# Reading a nanobody interface, swap by swap, against a DUF5675 protein

## The starting design

The starting design was a 117-residue nanobody (VHH), modelled against the strands and neighbouring loops of a bacterial DUF5675 domain-containing protein. Every structure and binding outcome described here was predicted by computer, and none was measured.

Target sequence: MNCNLQRFAYGPDATLGRLRVRDSVFYTVERPWLGNRPFESCIPEGVYSCNPYNSPRFSNVWELQEVPGRSKILIHTANYSADVQGCIGIGSNLAPGGWWVTQSRRAMQQLRELLPPEFDLTITHYVPEYP

Starting nanobody: EVQLVESGGGLVQPGGSLTLSCAASGFTSTPDLMAWYRQAPGKKRELVAFILEGGGTRYMDSVKGRFTISRDNAKNSVYLQMNSLRAEDTAVYYCAALGRQEPDFSWGQGTLVTVSS

Co-folded model of the target and the binder:
Amino acid sequence: MNCNLQRFAYGPDATLGRLRVRDSVFYTVERPWLGNRPFESCIPEGVYSCNPYNSPRFSNVWELQEVPGRSKILIHTANYSADVQGCIGIGSNLAPGGWWVTQSRRAMQQLRELLPPEFDLTITHYVPEYP
Amino acid sequence: EVQLVESGGGLVQPGGSLTLSCAASGFTSTPDLMAWYRQAPGKKRELVAFILEGGGTRYMDSVKGRFTISRDNAKNSVYLQMNSLRAEDTAVYYCAALGRQEPDFSWGQGTLVTVSS
Repeated sequence: MNCNLQRFAYGPDATLGRLRVRDSVFYTVERPWLGNRPFESCIPEGVYSCNPYNSPRFSNVWELQEVPGRSKILIHTANYSADVQGCIGIGSNLAPGGWWVTQSRRAMQQLRELLPPEFDLTITHYVPEYP
Repeated sequence: EVQLVESGGGLVQPGGSLTLSCAASGFTSTPDLMAWYRQAPGKKRELVAFILEGGGTRYMDSVKGRFTISRDNAKNSVYLQMNSLRAEDTAVYYCAALGRQEPDFSWGQGTLVTVSS
């Protein structure tokens, strides 16, 4: 199964995207793009395999595989870019007037119902090359 | 069907002002995001500014302080007030909108802005 995360806003304090899974839409929050710098930057655009991940802090989340120069890049609950250190926070909606997402726990519950244990994630910036 | 129609482009001298308008139709609900992109000759289409349904905005650094994006959610319309125009602002400006029911951005046909003496 392949899911698409279309980043639509690279901001100075956050990166916002939209994740479509079948007919369901979710929004994402990540760190700003800072040249793939560990802990500070969102990860490069590309296609990543996502595998099940569990730890004392995170239950039933996903880890992106083979991220260049990075480790432990997860898809997990977070509403704000400050709550991730290169991971992908997921929410049901964009916050009114803000650069964050809402209802992250609900969004993750819905994702667990929609996604297989392993899937591919395609991360792109939504800008066509030419008309 | 979703349609976006831009207007307000034209020829203007450096230092001048223009207001671009875009009317969106065919969305089943208010778009989550509306935006202006531009494409100069020989360059890739790039973001100029966007505005979220709730009012949050983002500007490209080269236009910050000179351009203002706004939207009218009741009309599904977005506007770009362009002040202190420079020759490098010359481009085709495209309206874009992202609705919750749409798989991708919806795009207008573009409106040409030429900044020349």

Residues are numbered sequentially along each chain, without an antibody numbering scheme.

In the binder's CDR1, L33 lay against target F8 and D32 hydrogen-bonded to target Y27. In CDR2, L52 and R58 met a target loop at L94 and W99, respectively. CDR3 made backbone hydrogen bonds to target R18 and R20 and set its F105 against target F8 and Y126. Framework residues reached the target's C-terminal tail, where binder K44 formed a salt bridge with target E129.

Each variant was built on the best design so far, called the reference, and compared with it. All swaps were in the binder.

## Variant 1: L98D and P103L

Both swaps were in CDR3, where L98 rested on target R18 and the backbone of P103 hydrogen-bonded to the same arginine. The variant scored about level with the reference and was not kept.

D98 formed a salt bridge with target R18, while L103 only grazed target Q6 and R18, and the binder's K44 salt bridge disappeared. The gains and losses may have cancelled.

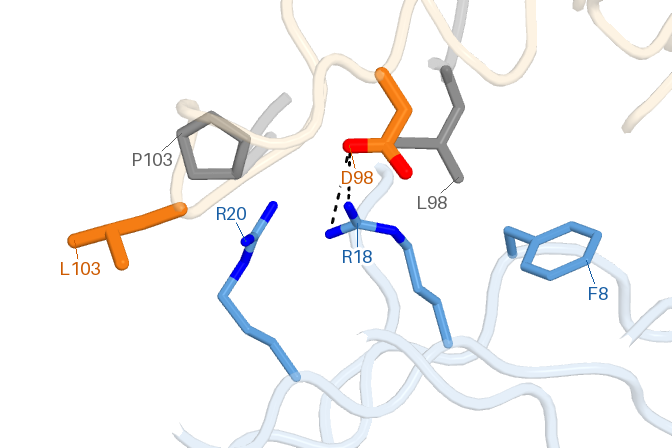
L98D and P103L are shown near target F8, R18 and R20, with old side chains gray, new ones orange and target residues blue. In every panel, a dashed line is a polar contact in that particular model; the discussion ignores those that don't recur across predictions.

## Variant 2: L33D and E102I

L33 in CDR1 had touched target F8, and E102 in CDR3 had made backbone hydrogen bonds to target R18 and R20. The pair was predicted to impair binding severely and was dropped.

The nanobody could no longer be placed reliably. Burying a carboxylate against a phenyl ring is costly, which made L33D a plausible cause, but E102I may also have contributed.

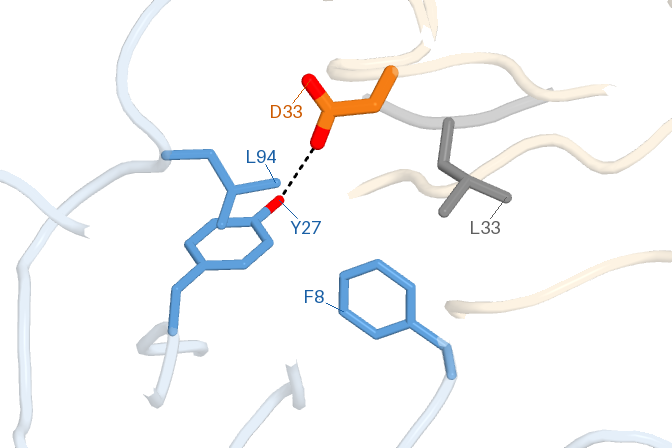
L33D is shown with target F8, Y27 and L94.

## Variant 3: P103L and D104W

In CDR3, P103 had bonded through its backbone to target R18, while D104 hydrogen-bonded to target Q6 and leaned on target Y126. Predicted binding was essentially unchanged, so the reference stood.

The nanobody shifted. L103 met target N4 and made a backbone hydrogen bond to target Q6, and W104 reached target T124. Binder F50 gained packing on target F8 and L94, but polar contacts were lost elsewhere. One arrangement seemed to have been traded for a comparable one.

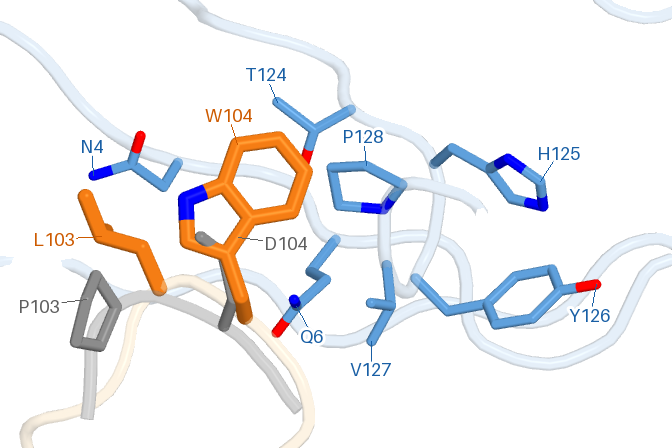
D104W and P103L are shown near target N4, Q6, T124 and Y126, with the old binder laid onto the new pose.

## Variant 4: G54A, G56V and D104E

In CDR2, G54 had no consistent partner and G56 only brushed target G97. D104 in CDR3 contacted target Q6 and Y126. This variant scored about the same as the reference and was set aside.

A54 still had no regular contact, V56 settled on target P96, and binder F50 and M60 gained packing. E104 kept only a faint contact with target Q6, a loss that may have offset those gains.

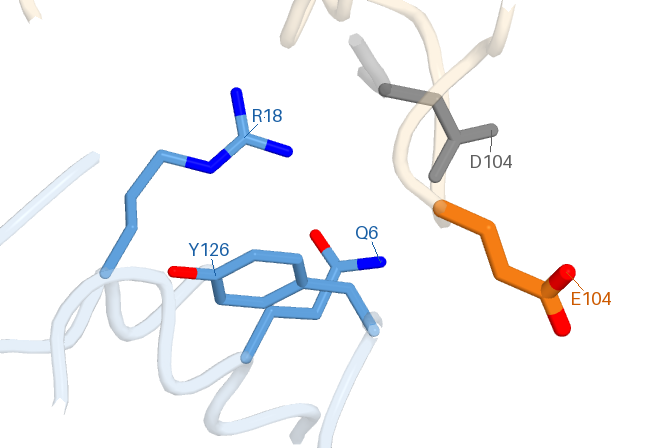
D104E is shown with target Q6, R18 and Y126.

## Variant 5: L33M and F105L

L33 in CDR1 and F105 in CDR3 both lay against target F8, and F105 also touched target Y126. The variant was a better predicted binder and became the reference, carrying both swaps forward.

M33 stayed on target F8, while L105 kept only target Y126. Binder L98 now reached target F8, binder R58 hydrogen-bonded to the backbone of target G97, and the K44 salt bridge was lost. Repacking around target F8 may have helped, though neither swap could be credited alone.

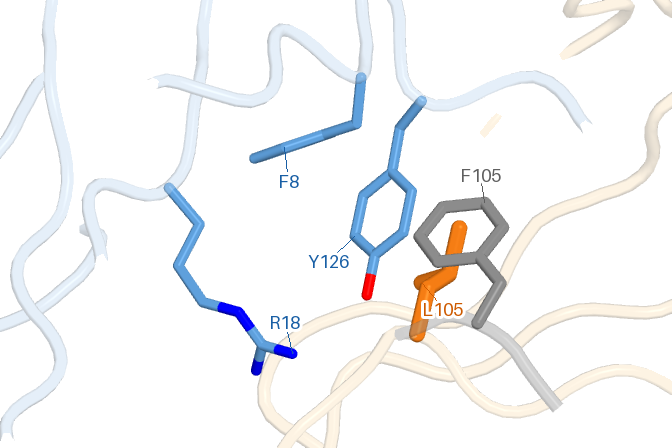
F105L is shown with target F8, R18 and Y126.

## Variant 6: R58L, P103T and L105F

R58 in CDR2 had bonded to target G97 and lain along target G98 and W99. In CDR3, P103 bonded to target R18 and L105 touched target Y126. The swaps left predicted binding about where it was, and none was kept.

In a shifted pose, L58 covered target G97 through W99, T103 made a backbone hydrogen bond to target Q6, and F105 regained target F8 as binder L98 lost it. Opposing effects could have been hidden within this tie.

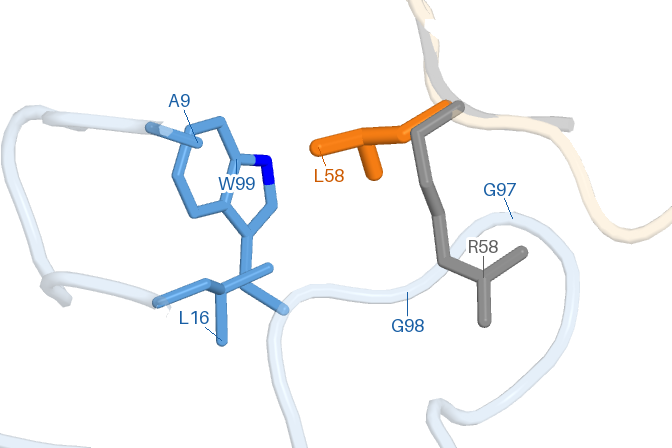
R58L is shown near target G97, G98 and W99, with the old binder superimposed on the new pose.

## Variant 7: P103R

This single CDR3 swap replaced the proline whose backbone bonded to target R18. It scored on a par with the reference, which stayed in place.

R103 preserved that bond and added packing and a backbone bond to target N4, while binder E102 lost its bond to target R20. Backbone bonds need no particular side chain, which may explain the tolerance here.

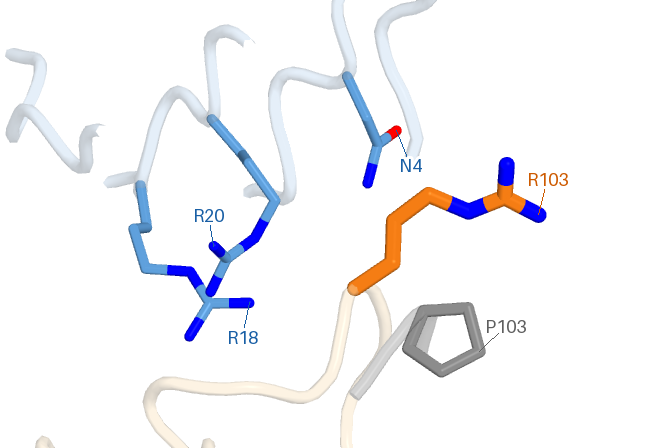
P103R is shown with target N4, R18 and R20, with the old binder laid onto the new pose.

## Variant 8: R58N and L98D

R58 in CDR2 contacted target G97 through W99, and L98 in CDR3 sat among target F8, R18 and Y27. The variant scored below the reference and was discarded.

N58 hydrogen-bonded to target G98 and W99, and D98 formed salt bridges with target R18 and R20 but left both aromatic rings. Polar groups must shed water to pair up, so the new bonds may not have repaid the lost nonpolar packing. L98D had also appeared in the neutral variant 1, so the blame remained uncertain.

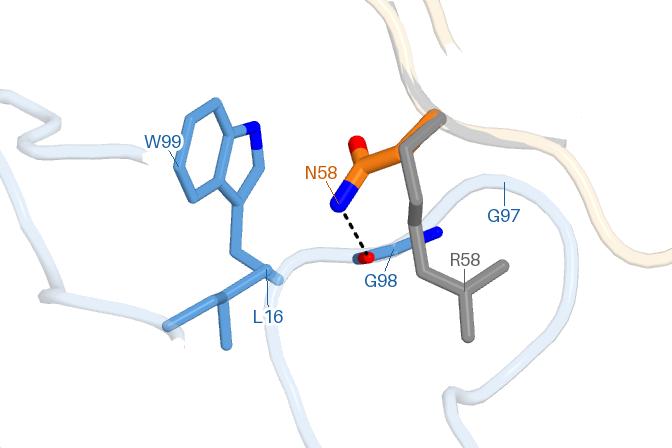
R58N is shown near target G97, G98 and W99, with the old binder overlaid on the new pose.

## Variant 9: R100Y, D104K and L105W

All three swaps were in CDR3. R100 had skimmed target V25, Y27, S92 and N93, D104 lightly touched target Q6 and R18, and L105 rested on target Y126. The result was a far poorer predicted binder and was not kept.

No trustworthy pose emerged, so contacts could not explain the drop. A lysine near target R18 might have been repelled, or the two large rings might have crowded the interface.

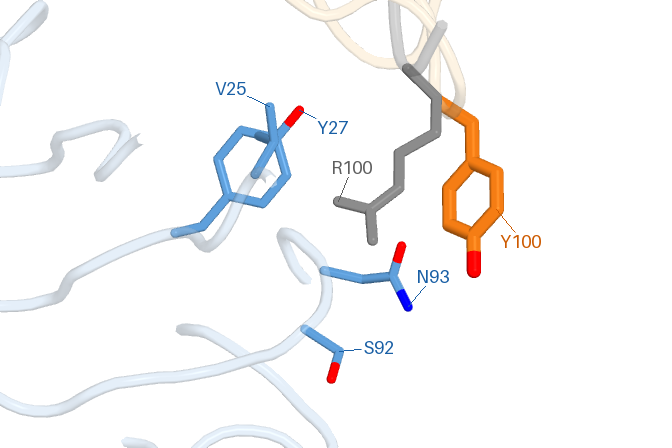
R100Y is shown near target V25, Y27, S92 and N93, with the variant laid onto the earlier design's pose.

## Variant 10: L52Y

In this reference, L52 of CDR2 made only glancing contact with target A95, P96 and G97. Tyrosine was predicted to impair binding, so leucine stayed.

Y52 pressed against target L94, an added contact that did not explain the decline. The rigid, polar-tipped ring may have suited this space less well than an aliphatic side chain.

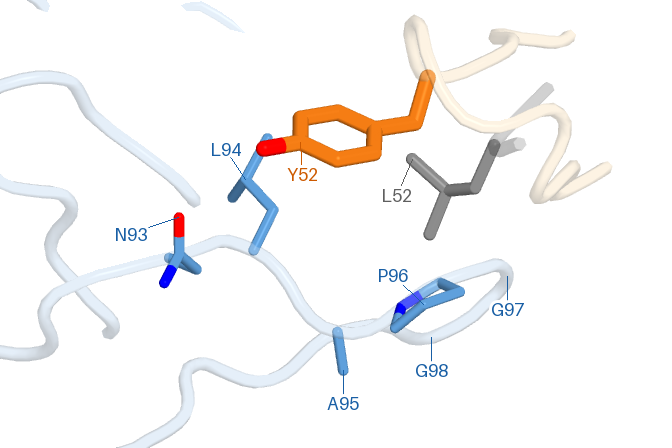
L52Y is shown beside the target segment from N93 to G98.

## Variant 11: M33L, R58L and D104P

M33 in CDR1 touched target F8, R58 in CDR2 contacted target G97 through W99, and D104 in CDR3 just reached target Q6 and R18. The variant scored far above the reference and replaced it, with all three swaps retained.

L33 held target F8, L58 lay against target G98 and W99, and P104 packed against target Q6. Binder D32 gained salt bridges to target R18 and R20, and binder F50 met target F8. Proline restricts the backbone and may have steadied CDR3 in a useful shape. That reading fitted R58L's earlier appearance in a tie, but no variant isolated D104P.

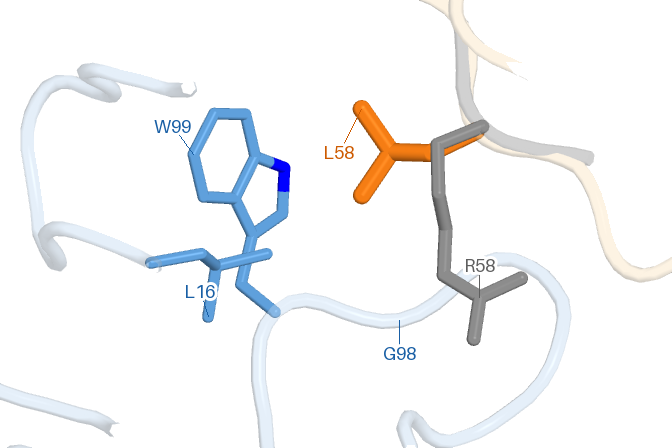
R58L is shown with target L16, G98 and W99, with the old binder laid onto the new pose.

## Variant 12: L58W

L58 in CDR2 had rested on target G98 and W99. Tryptophan was predicted to impair binding greatly and was rejected.

W58 kept only target W99. Binder M60 lost its own contact with that residue, and binder L98 left target Q6. The indole was probably too bulky to fit without disturbing its neighbours.

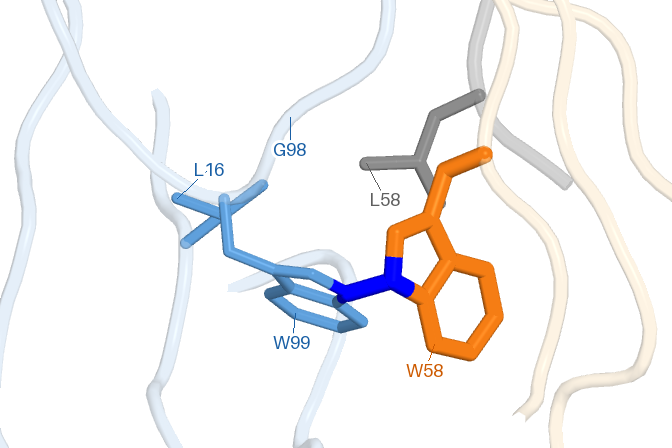
L58W is shown with target L16, G98 and W99.

## Variant 13: L33Y and L98V

L33 in CDR1 and L98 in CDR3 shared target F8, and L98 also touched target Q6 and R18. This variant scored far below the reference, so both leucines remained.

The pose moved. Y33 still met target F8, but V98 scarcely reached target R18, and binder D32, Y37 and M60 each lost a contact. A larger residue on one side of target F8 and a shorter one on the other likely spoiled the fit, in unknown shares.

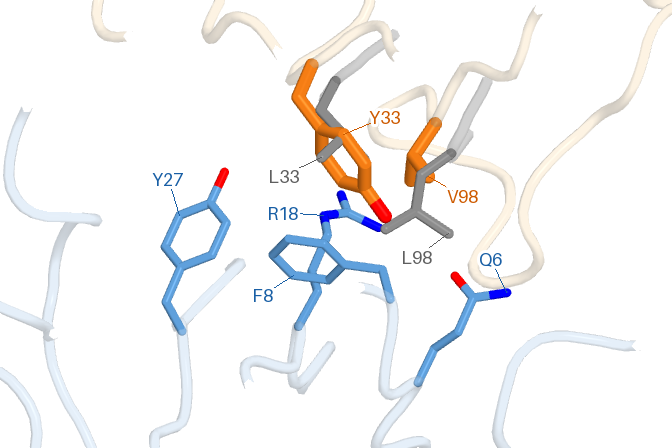
L98V and L33Y are shown with target Q6, F8, R18 and Y27.

## Variant 14: T57A

T57 in CDR2 had formed a backbone-to-backbone hydrogen bond with target G97. The alanine variant was a poorer predicted binder and was dropped.

A57 only grazed target G97, and binder D32, Y37 and L98 lost contacts farther away. Threonine's branched side chain favors an extended backbone, so it may have held the main chain in position for that bond.

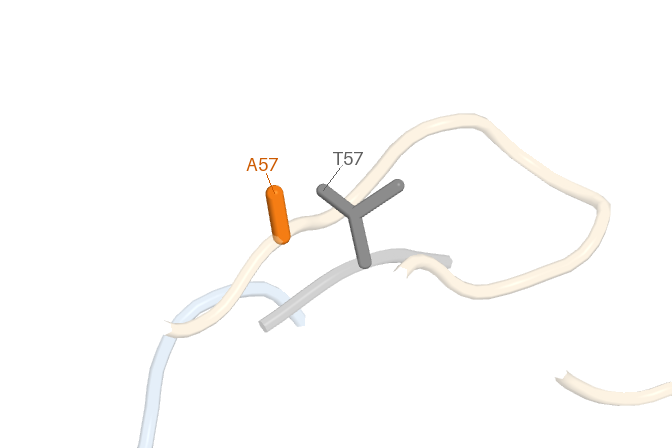
T57A is shown with no target residue close enough to be drawn.

## Variant 15: G56V

G56 in CDR2 had no stable contact with the target. Valine was predicted to improve binding, and this variant became the reference.

V56 nestled against target L94, and binder L52 gained contact with target Y27, probably extending a hydrophobic cluster. In the neutral variant 4, the same swap had met target P96 instead, which suggested that its value depended on the surrounding sequence.

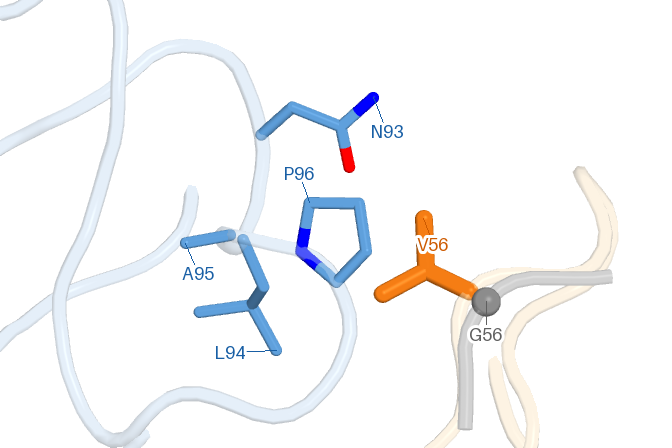
G56V is shown with target N93, L94, A95 and P96.

## Variant 16: L52V

L52 in CDR2 now lay against target Y27 and L94. Shortening it made little difference to predicted binding, and the reference was unchanged.

V52 only brushed those two residues. Their packing with leucine apparently added little, perhaps because binder F50 and V56 also covered target L94.

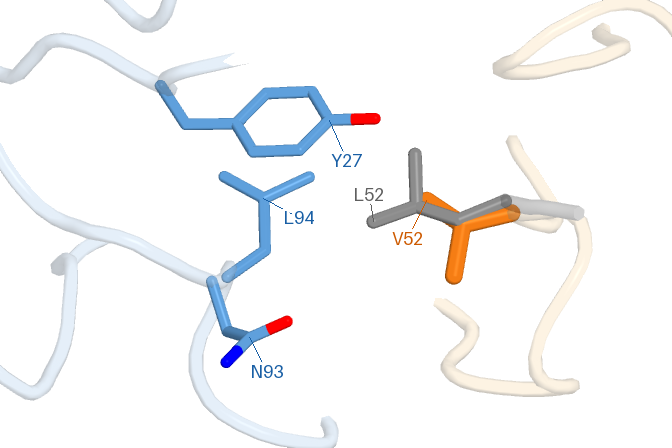
L52V is shown with target Y27, N93 and L94.

## Variant 17: L105Q

L105 in CDR3 had leaned on target Y126. The glutamine variant scored about even with the reference and was not adopted.

Q105 hardly touched target Y126, but binder A96 and L98 picked up contact with that ring, which may have compensated. Binder D32 also exchanged its salt bridge to target R20 for a hydrogen bond to target Y27.

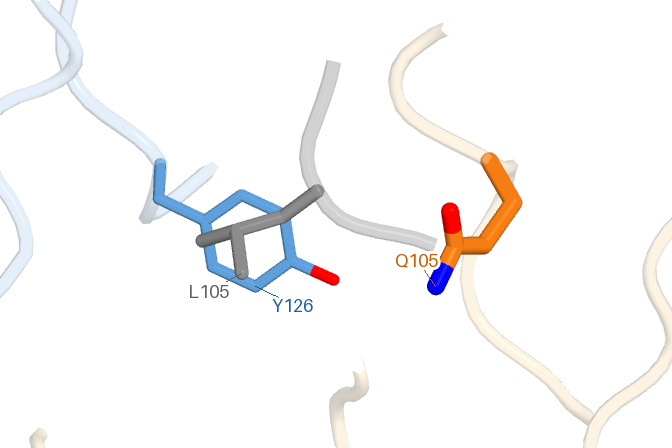
L105Q is shown with target Y126, with the old binder superimposed on the new pose.

## The final design

Variant 15 was the best of the series. It differed from the start by G56V, R58L, D104P and F105L, and was a far better predicted binder with a confidently modelled interface.

Final nanobody: EVQLVESGGGLVQPGGSLTLSCAASGFTSTPDLMAWYRQAPGKKRELVAFILEGGVTLYMDSVKGRFTISRDNAKNSVYLQMNSLRAEDTAVYYCAALGRQEPPLSWGQGTLVTVSS

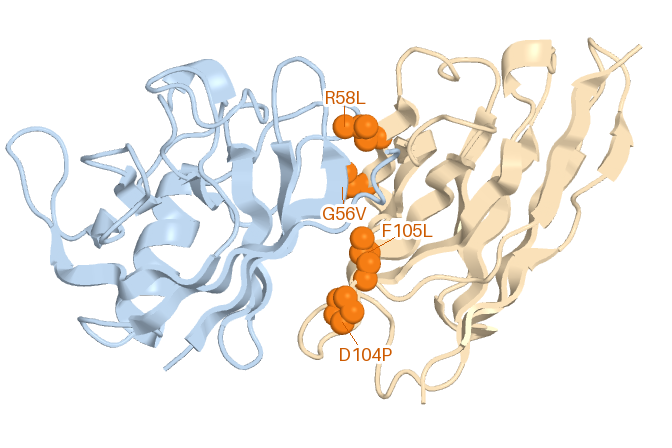
The whole final complex is shown with the target pale blue, the binder pale orange and the side chains that differ from the start as orange spheres.

## What this target wants from a binder

The predictions favored a closely fitted nonpolar core around target F8, built from binder L33, F50 and L98. Beside it, target R18 and R20 were engaged by the acidic binder residue D32 and by the CDR3 backbone. Along the target loop from L94 to W99, they favored a CDR2 with valine at 56, threonine at 57 to support a backbone bond, and leucine at 58, backed by framework M60. Proline at binder position 104 belonged to the most favorable set of swaps, while positions 103 and 105 accepted several kinds of side chain.

The clearest things to avoid were large aromatics at binder positions 52 and 58, and alanine at 57. Aspartate or tyrosine at 33, valine at 98, and added bulk and lysine in CDR3 were also suspect, although each appeared only alongside other swaps. Extra salt bridges from position 98 came with no predicted gain. Overall, the predictions favored medium-sized aliphatic side chains against this target's hydrophobic residues, with polar contacts that left that packing intact.